Mutating a nanobody against a bacterial Ig-like domain

An exposed protein strand poses a double chemical problem: its backbone needs hydrogen-bond partners, while its side chains need neighbours of suitable shape and polarity. The site considered here, on a bacterial Ig-like domain-containing protein, combined such a strand with a short helix and charged loops. All structures and outcomes that follow were computed, and none was measured in an assay.

The target sequence: MAEILSLDINPTSGKQGDMVTAVVKATPDTKSVYGRIPEYGYMLQFRKEGDVFKLSMQIPYGAPPGVYMVSVYAVDNEGNRGEEKRFNFQVL

The starting nanobody: QVQLAETGGGLVQPGGARTLSCAASESVLSIDYIGWYRQAPGKPRELVAEISSGGKLSYGDSLKGRFTISRDNAANTVNLQMNNLAPEDTALYYCNALIRRGIIFEPYWGQGTQVTVSS

Predicted complex (target, then binder):
């Protein structure tokens, strides 16, 4: 079963245009890692880089200031989702 | 640019059932993920159910197995069967399509259809 082992996000807050990097370690049976922002419907795919999954992006210039609930999960080769890890990201 | 149109909302008695339908301007088979979200008054919008282009189904954490999503390729619709409805299911239900653009899947929304559960 694919599961998130660790999730490192730096920074956890920022202004529009700032870069945010997330690094995920997941169980060996993990095919993909996704992030979601359910309130807005966005989905983000992490890129597998060696033994970790990474996502780097700018905070969109159109993002209103506020707190965004972000959900991250791993998916195995059969498409089964692991337990979600949730955190809040603050756009200043 | 995907256009989505929801139908099937309305007033339902507790314990009742209802099917929502979403018609899409693009082939539902070519949309990376298509499905349903809902927004209850005073609450954030949440995932209800979705289906991938390859046919994989996913359901939101809060549904307790009462809802079923299906894709009708002939009608080019995505349907949500809702059973055993309760007042907590009262919400504006939105069809949503995700189109892949690199690492970001961009959302497209319908206007929503209201489901109201009351005795």
């Amino acid at each position: 079963m694919a599961e998130i082992l660790s999730l490192d996000i730096n920074p956890t807050s920022g202004k529009q245009g700032d870069m945010v990097t997330a690094v995920v370690k997941a169980t060996p049976d993990t095919k993909s890692v996704y992030g979601r922002i359910p309130e807005y419907g966005y989905m983000l795919q992490f890129r597998k880089e060696g033994d970790v999954f990474k996502l780097s992006m700018q905070i969109p210039y159109g993002a209103p200031p506020g707190v965004y609930m972000v959900s991250v999960y791993a998916v195995d080769n059969e498409g089964n989702r692991g337990e979600e890890k949730r955190f809040n990201f603050q756009v200043l | 640019q995907v256009q989505l149109a929801e139908t099937g909302g309305g007033l339902v008695q507790p314990g009742g059932a209802r099917t929502l339908s979403c018609a899409a301007s693009e082939s539902v088979l070519s949309i990376d993920y298509i499905g349903w979200y809902r927004q209850a008054p005073g609450k954030p919008r949440e995932l209800v159910a979705e289906i991938s282009s390859g046919g994989k189904l996913s359901y939101g954490d809060s549904l307790k197995g009462r809802f079923t999503i299906s894709r009708d390729n002939a009608a080019n619709t995505v349907n949500l069967q809702m059973n055993n409805l309760a007042p907590e299911d009262t919400a504006l239900y939105y069809c949503n399509a995700l189109i892949r653009r690199g690492i970001i899947f961009e959302p497209y929304w319908g206007q929503g259809t209201q489901v109201t559960v009351s005795s």

Residues are numbered sequentially along each chain, without an antibody numbering scheme. In the starting model, the binder's CDR3 loop lay along the target strand, with Ile103 and Phe105 making backbone hydrogen bonds to target Gln45 and Met43, respectively. Binder Glu50 and Asp61 formed salt bridges with target Arg36 and Arg86. Each variant was compared with the parent sequence, meaning the best design up to that point.

1. The mutation V28L, in CDR1, left predicted affinity essentially unchanged. Neither the original valine nor the longer leucine made steady contact with the target, so the extra carbon presumably had nothing to act on. The parent sequence was kept.

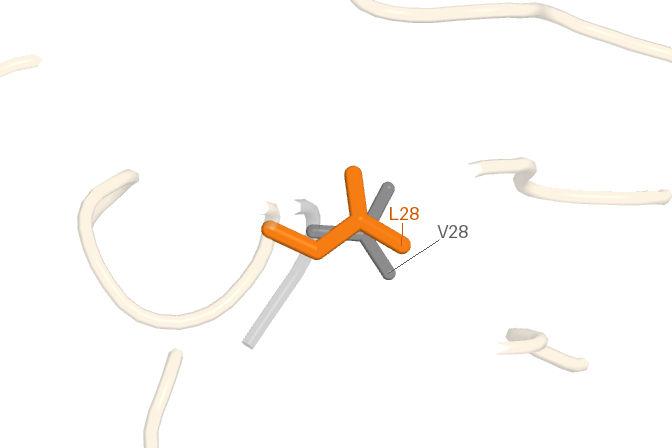
V28L is shown with the old side chain in gray and the new one in orange; target residues, blue in these close-ups, are too distant to appear here. Each close-up shows one of several predicted models, with close polar atoms joined by dashes; the text goes by what most predictions agree on, which may be fewer bonds.

2. With L98F, in CDR3, the predicted effect was strongly negative. Binder Leu98 had rested against target Met43, but with phenylalanine the complex could no longer be modelled with confidence. A rigid ring may have been too bulky for this spot, although there were no reliable contacts to test that idea against. Leucine stayed.

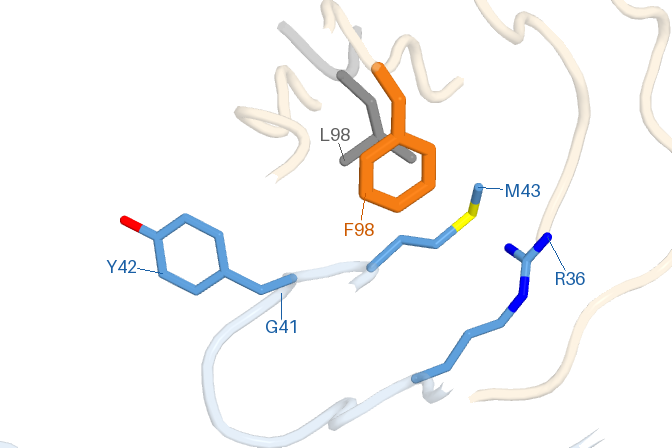
L98F is shown with target Arg36, Gly41, Tyr42 and Met43.

3. F105N, also in CDR3, was predicted to diminish binding. Asparagine kept the backbone hydrogen bond and the packing with target Met43, and even added a hydrogen bond to target Gln45. Elsewhere, binder Arg100 came to lean on Gln45, and binder Trp109 lost target Tyr40. The new polar contact probably could not make up for a broad aromatic face beside the methionine, and the mutation was dropped.

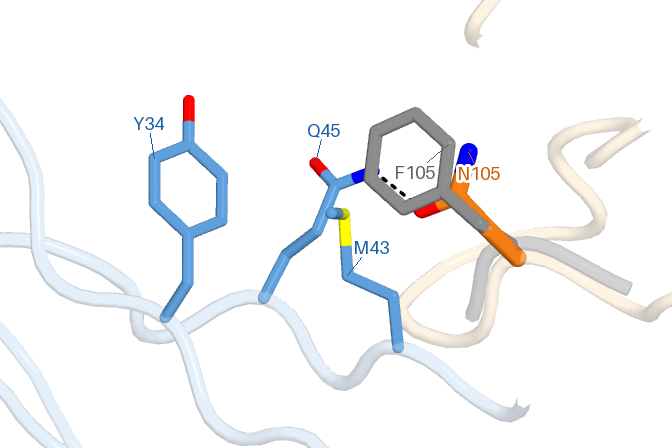
F105N is shown with target Tyr34, Met43 and Gln45.

4. For I103V, the modelled interaction was about as strong as before. Valine preserved this CDR3 position's backbone hydrogen bond to target Gln45 and its packing against target Leu55, while neighbouring binder Ile104 picked up target Met57. The methyl group that was removed seemed to contribute little, and the parent sequence stood.

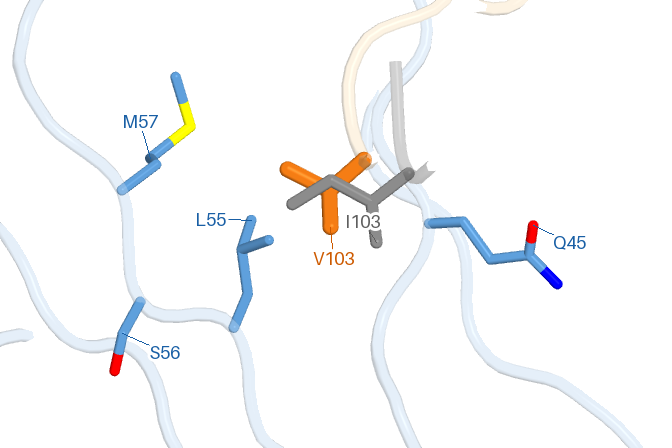
I103V is shown with target Gln45, Leu55, Ser56 and Met57.

5. F105Y had a neutral predicted effect. Tyrosine, like phenylalanine, lay against target Met43 and bonded to its backbone, although binder Ile103 lost touch with target Leu55. Set beside the asparagine variant, this suggested that the aromatic ring was the useful feature and that a hydroxyl on it was merely tolerated. Phenylalanine was retained.

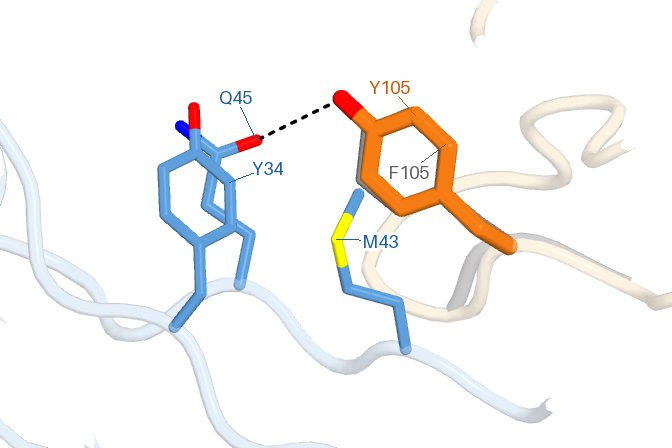
F105Y is shown with target Tyr34, Met43 and Gln45.

6. Predicted affinity rose with I104F. In the parent, this CDR3 isoleucine had touched target Tyr42 and Leu44, whereas phenylalanine packed only against Leu44. Binder Ile103, Pro107 and Trp109 also lost their contacts with target Leu55, Gly41 and Tyr40, respectively. The ring may have covered the hydrophobic surface more effectively, but the contacts alone did not explain the gain. This variant became the parent sequence.

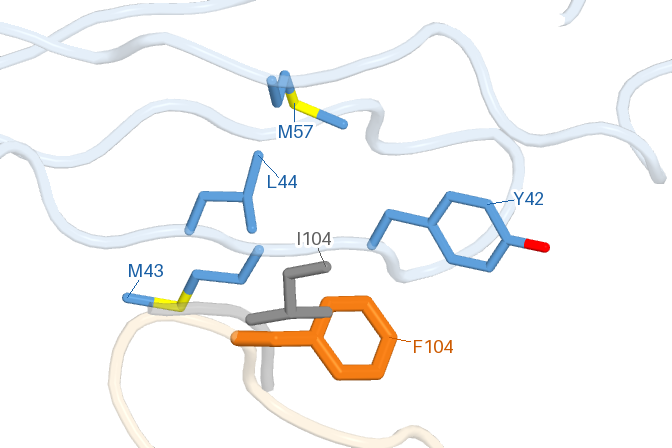
I104F is shown with target Tyr42, Met43, Leu44 and Met57.

7. L98M made the modelled interaction much weaker. Where binder Leu98 had packed against target Met43, methionine met target Gly41 instead. Both side chains are hydrophobic and similar in volume, so the likely difference was shape: a branched leucine could sit against Met43 in a way that a flexible, unbranched chain did not reproduce. The mutation was discarded.

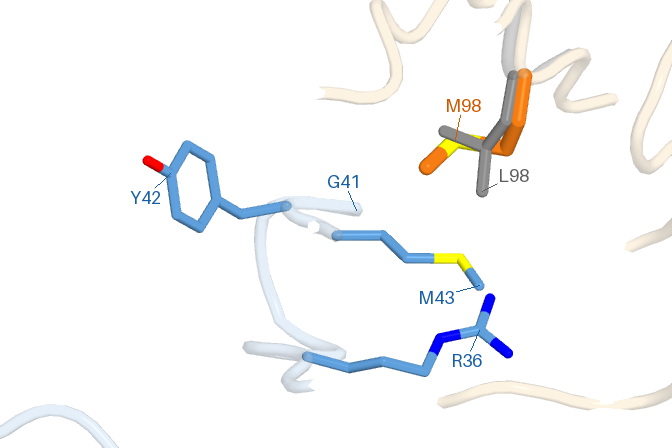
L98M is shown with target Arg36, Gly41, Tyr42 and Met43.

8. L98R was predicted to diminish binding sharply. Arginine replaced the leucine that lay on target Met43, and no dependable arrangement of the complex emerged. A long, charged side chain would plausibly suit this nonpolar contact poorly. Since an aromatic ring and a flexible hydrophobe had also fared badly, the position appeared to require a close steric fit, and Leu98 remained.

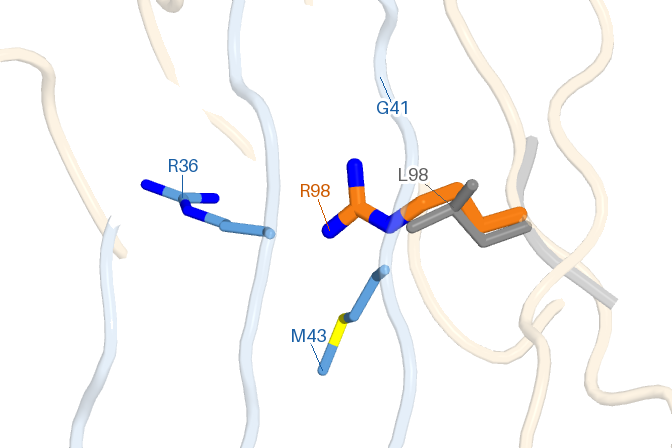
L98R is shown with target Arg36, Gly41 and Met43.

9. The predicted effect of I103L was positive. In the current parent, binder Ile103 offered only its backbone hydrogen bond to target Gln45. Leucine kept that bond and added packing against Gln45 and target Arg47. Moving the branch one carbon outward probably let the side chain reach the aliphatic stems of these polar residues. The new parent sequence carried I103L+I104F.

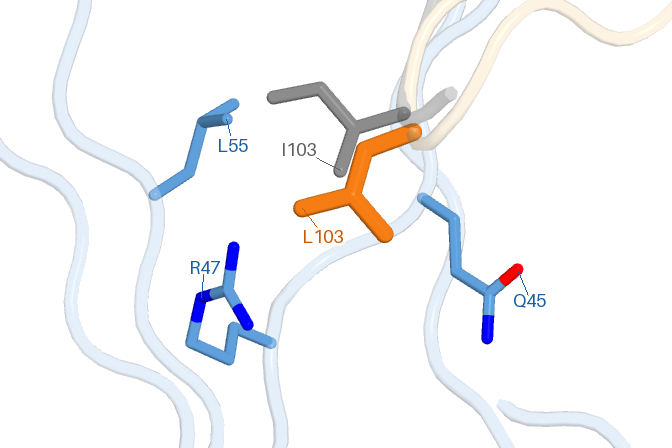
I103L is shown with target Gln45, Arg47 and Leu55.

10. With L103T, predicted affinity fell. The backbone bond to target Gln45 survived, but the side-chain packing on Gln45 and target Arg47 disappeared, and binder Lys56 lost a hydrogen bond to the backbone of target Glu78. Threonine is shorter, more polar and branched close to the backbone, so the result fitted the idea that leucine's reach mattered. Leucine was kept.

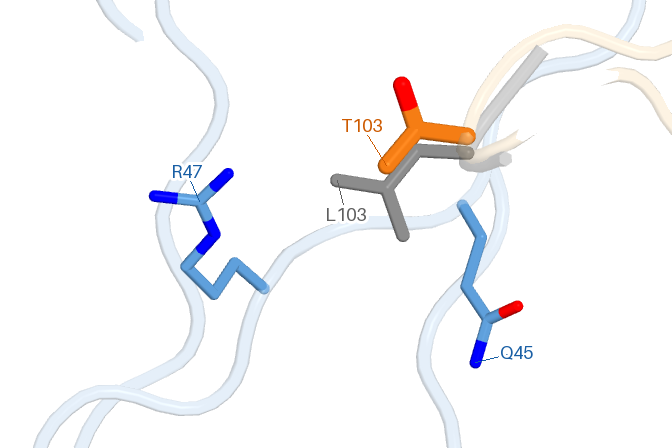
L103T is shown with target Gln45 and Arg47.

11. The modelled interaction got weaker with L103E. Glutamate held the backbone bond to target Gln45 and formed a salt bridge with target Arg47, while binder Pro107 regained target Gly41. However, leucine's packing on Gln45 and Arg47 was gone. Charged groups must give up water in order to pair, and this bridge apparently returned less than the nonpolar contact it replaced. The parent sequence was unchanged.

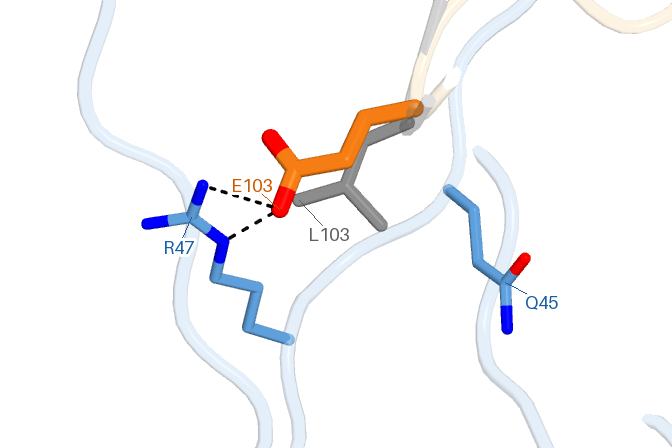
L103E is shown with target Gln45 and Arg47.

12. R100Q, in CDR3, brought a large fall in predicted affinity. Glutamine made a hydrogen bond to target Gln45, just as arginine had, and binder Phe105 gained a contact with target Leu44. These contacts did not account for the loss. Arginine's charge or length may have mattered, perhaps by supporting the shape of the loop, and it was left in place.

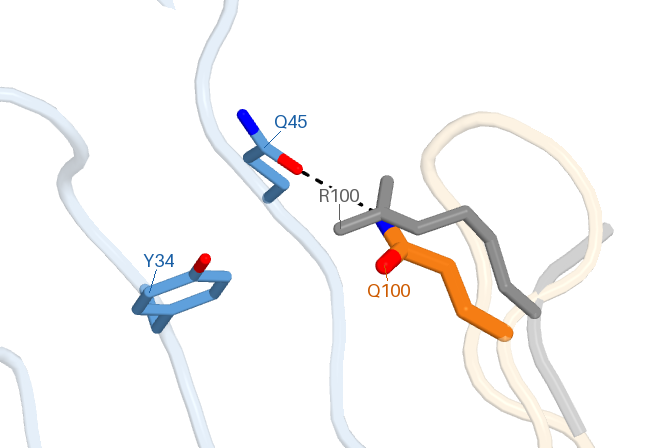
R100Q is shown with target Tyr34 and Gln45.

13. S58Y, in CDR2, was predicted to boost binding. The small serine had only grazed target Arg81. Tyrosine packed against that arginine and made a hydrogen bond to the backbone of target Gly79. An aromatic ring is a good partner for an arginine side chain, and the longer residue probably bridged a gap to this target loop. The parent sequence became S58Y+I103L+I104F.

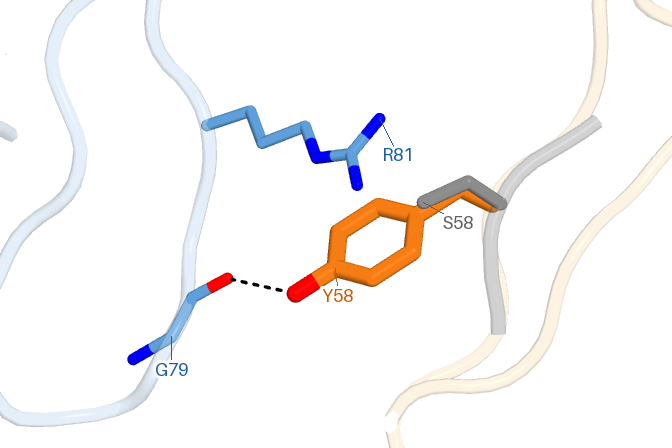
S58Y is shown with target Gly79 and Arg81.

14. For R100L, the predicted effect was heavily negative. Leucine could not make arginine's hydrogen bond to target Gln45 and only brushed that residue, while binder Phe105 again gained target Leu44. The missing bond was unlikely to be the whole explanation, because glutamine had kept it and also fared far worse than its parent. Both results pointed to arginine's charge or reach, and Arg100 stayed.

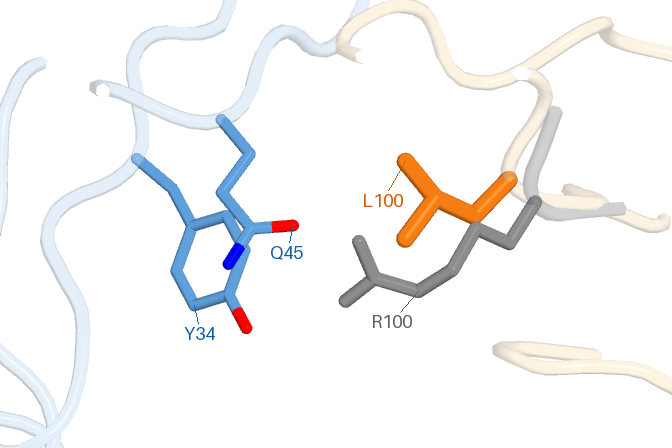
R100L is shown with target Tyr34 and Gln45.

15. Y33F, in CDR1, made no appreciable difference to predicted binding. Phenylalanine lay against target Met43 as tyrosine had, and binder Lys56 added some packing on target Asn80. The hydroxyl therefore looked dispensable as long as the ring remained. With nothing gained, the parent kept its tyrosine.

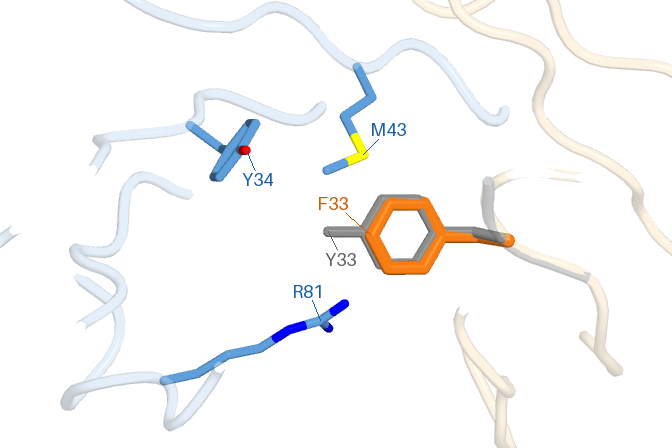
Y33F is shown with target Tyr34, Met43 and Arg81.

16. Y33R lowered predicted affinity. Arginine still packed against target Met43, and binder Trp109 recovered its contact with target Tyr40, but the new positive charge sat close to target Arg36. Repulsion between the two arginines, perhaps together with the loss of the ring, was the likely cost. The mutation was not carried forward.

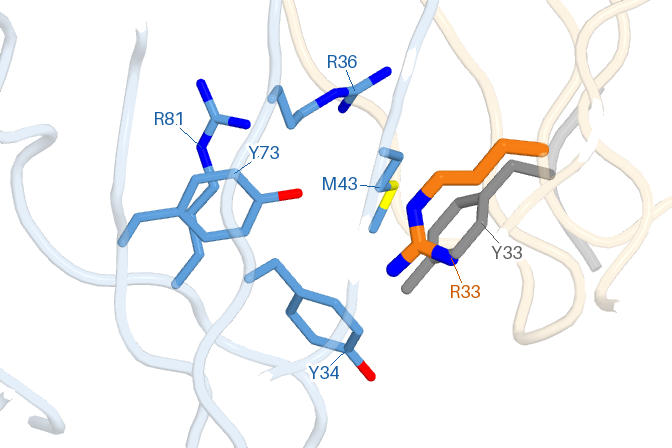
Y33R is shown with target Tyr34, Arg36, Met43, Tyr73 and Arg81.

The best design overall was S58Y+I103L+I104F. Its interface was modelled with confidence, and its predicted binding was far stronger than that of the starting nanobody.

The final sequence: QVQLAETGGGLVQPGGARTLSCAASESVLSIDYIGWYRQAPGKPRELVAEISSGGKLYYGDSLKGRFTISRDNAANTVNLQMNNLAPEDTALYYCNALIRRGLFFEPYWGQGTQVTVSS

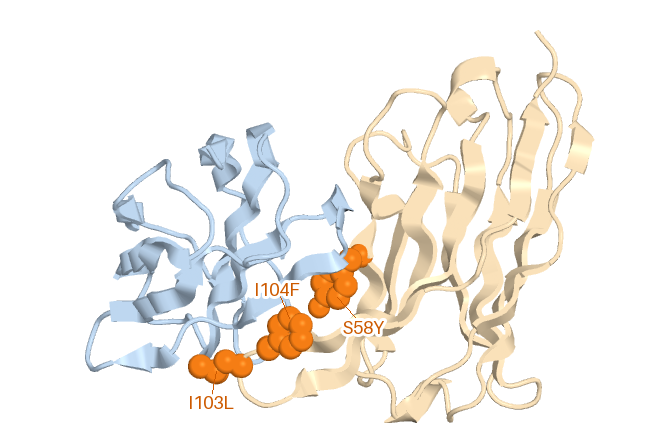
The final complex is shown with the target in pale blue, the binder in pale orange and the side chains that differ from the start as orange spheres.

What, then, did this target ask of a binder? The predictions favored a CDR3 paired with the backbone of target Met43 and Gln45, with well-fitted side chains around it. Target Met43 was covered by binder Tyr33, Leu98 and Phe105. Either phenylalanine or tyrosine served at 33 and 105, whereas 98 accepted only leucine among the residues tried. Binder position 100 needed arginine, 103 did best with leucine against target Gln45 and Arg47, and 104 preferred phenylalanine, which touched target Tyr42 and Leu44 in the final model.

Beyond that strand, the predictions favored tyrosine at binder position 58, reaching target Gly79 and Arg81. The final model also had binder Glu50 paired with target Arg36 and Arg81, binder Asp61 with target Arg86, and framework residues against the target's short helix, although no variant tested these contacts. The changes to avoid were replacing binder Leu98 or Arg100, placing a positive charge at 33 beside target Arg36, and trading nonpolar packing at 103 or 105 for a polar side chain, even one that offered a new hydrogen bond or salt bridge.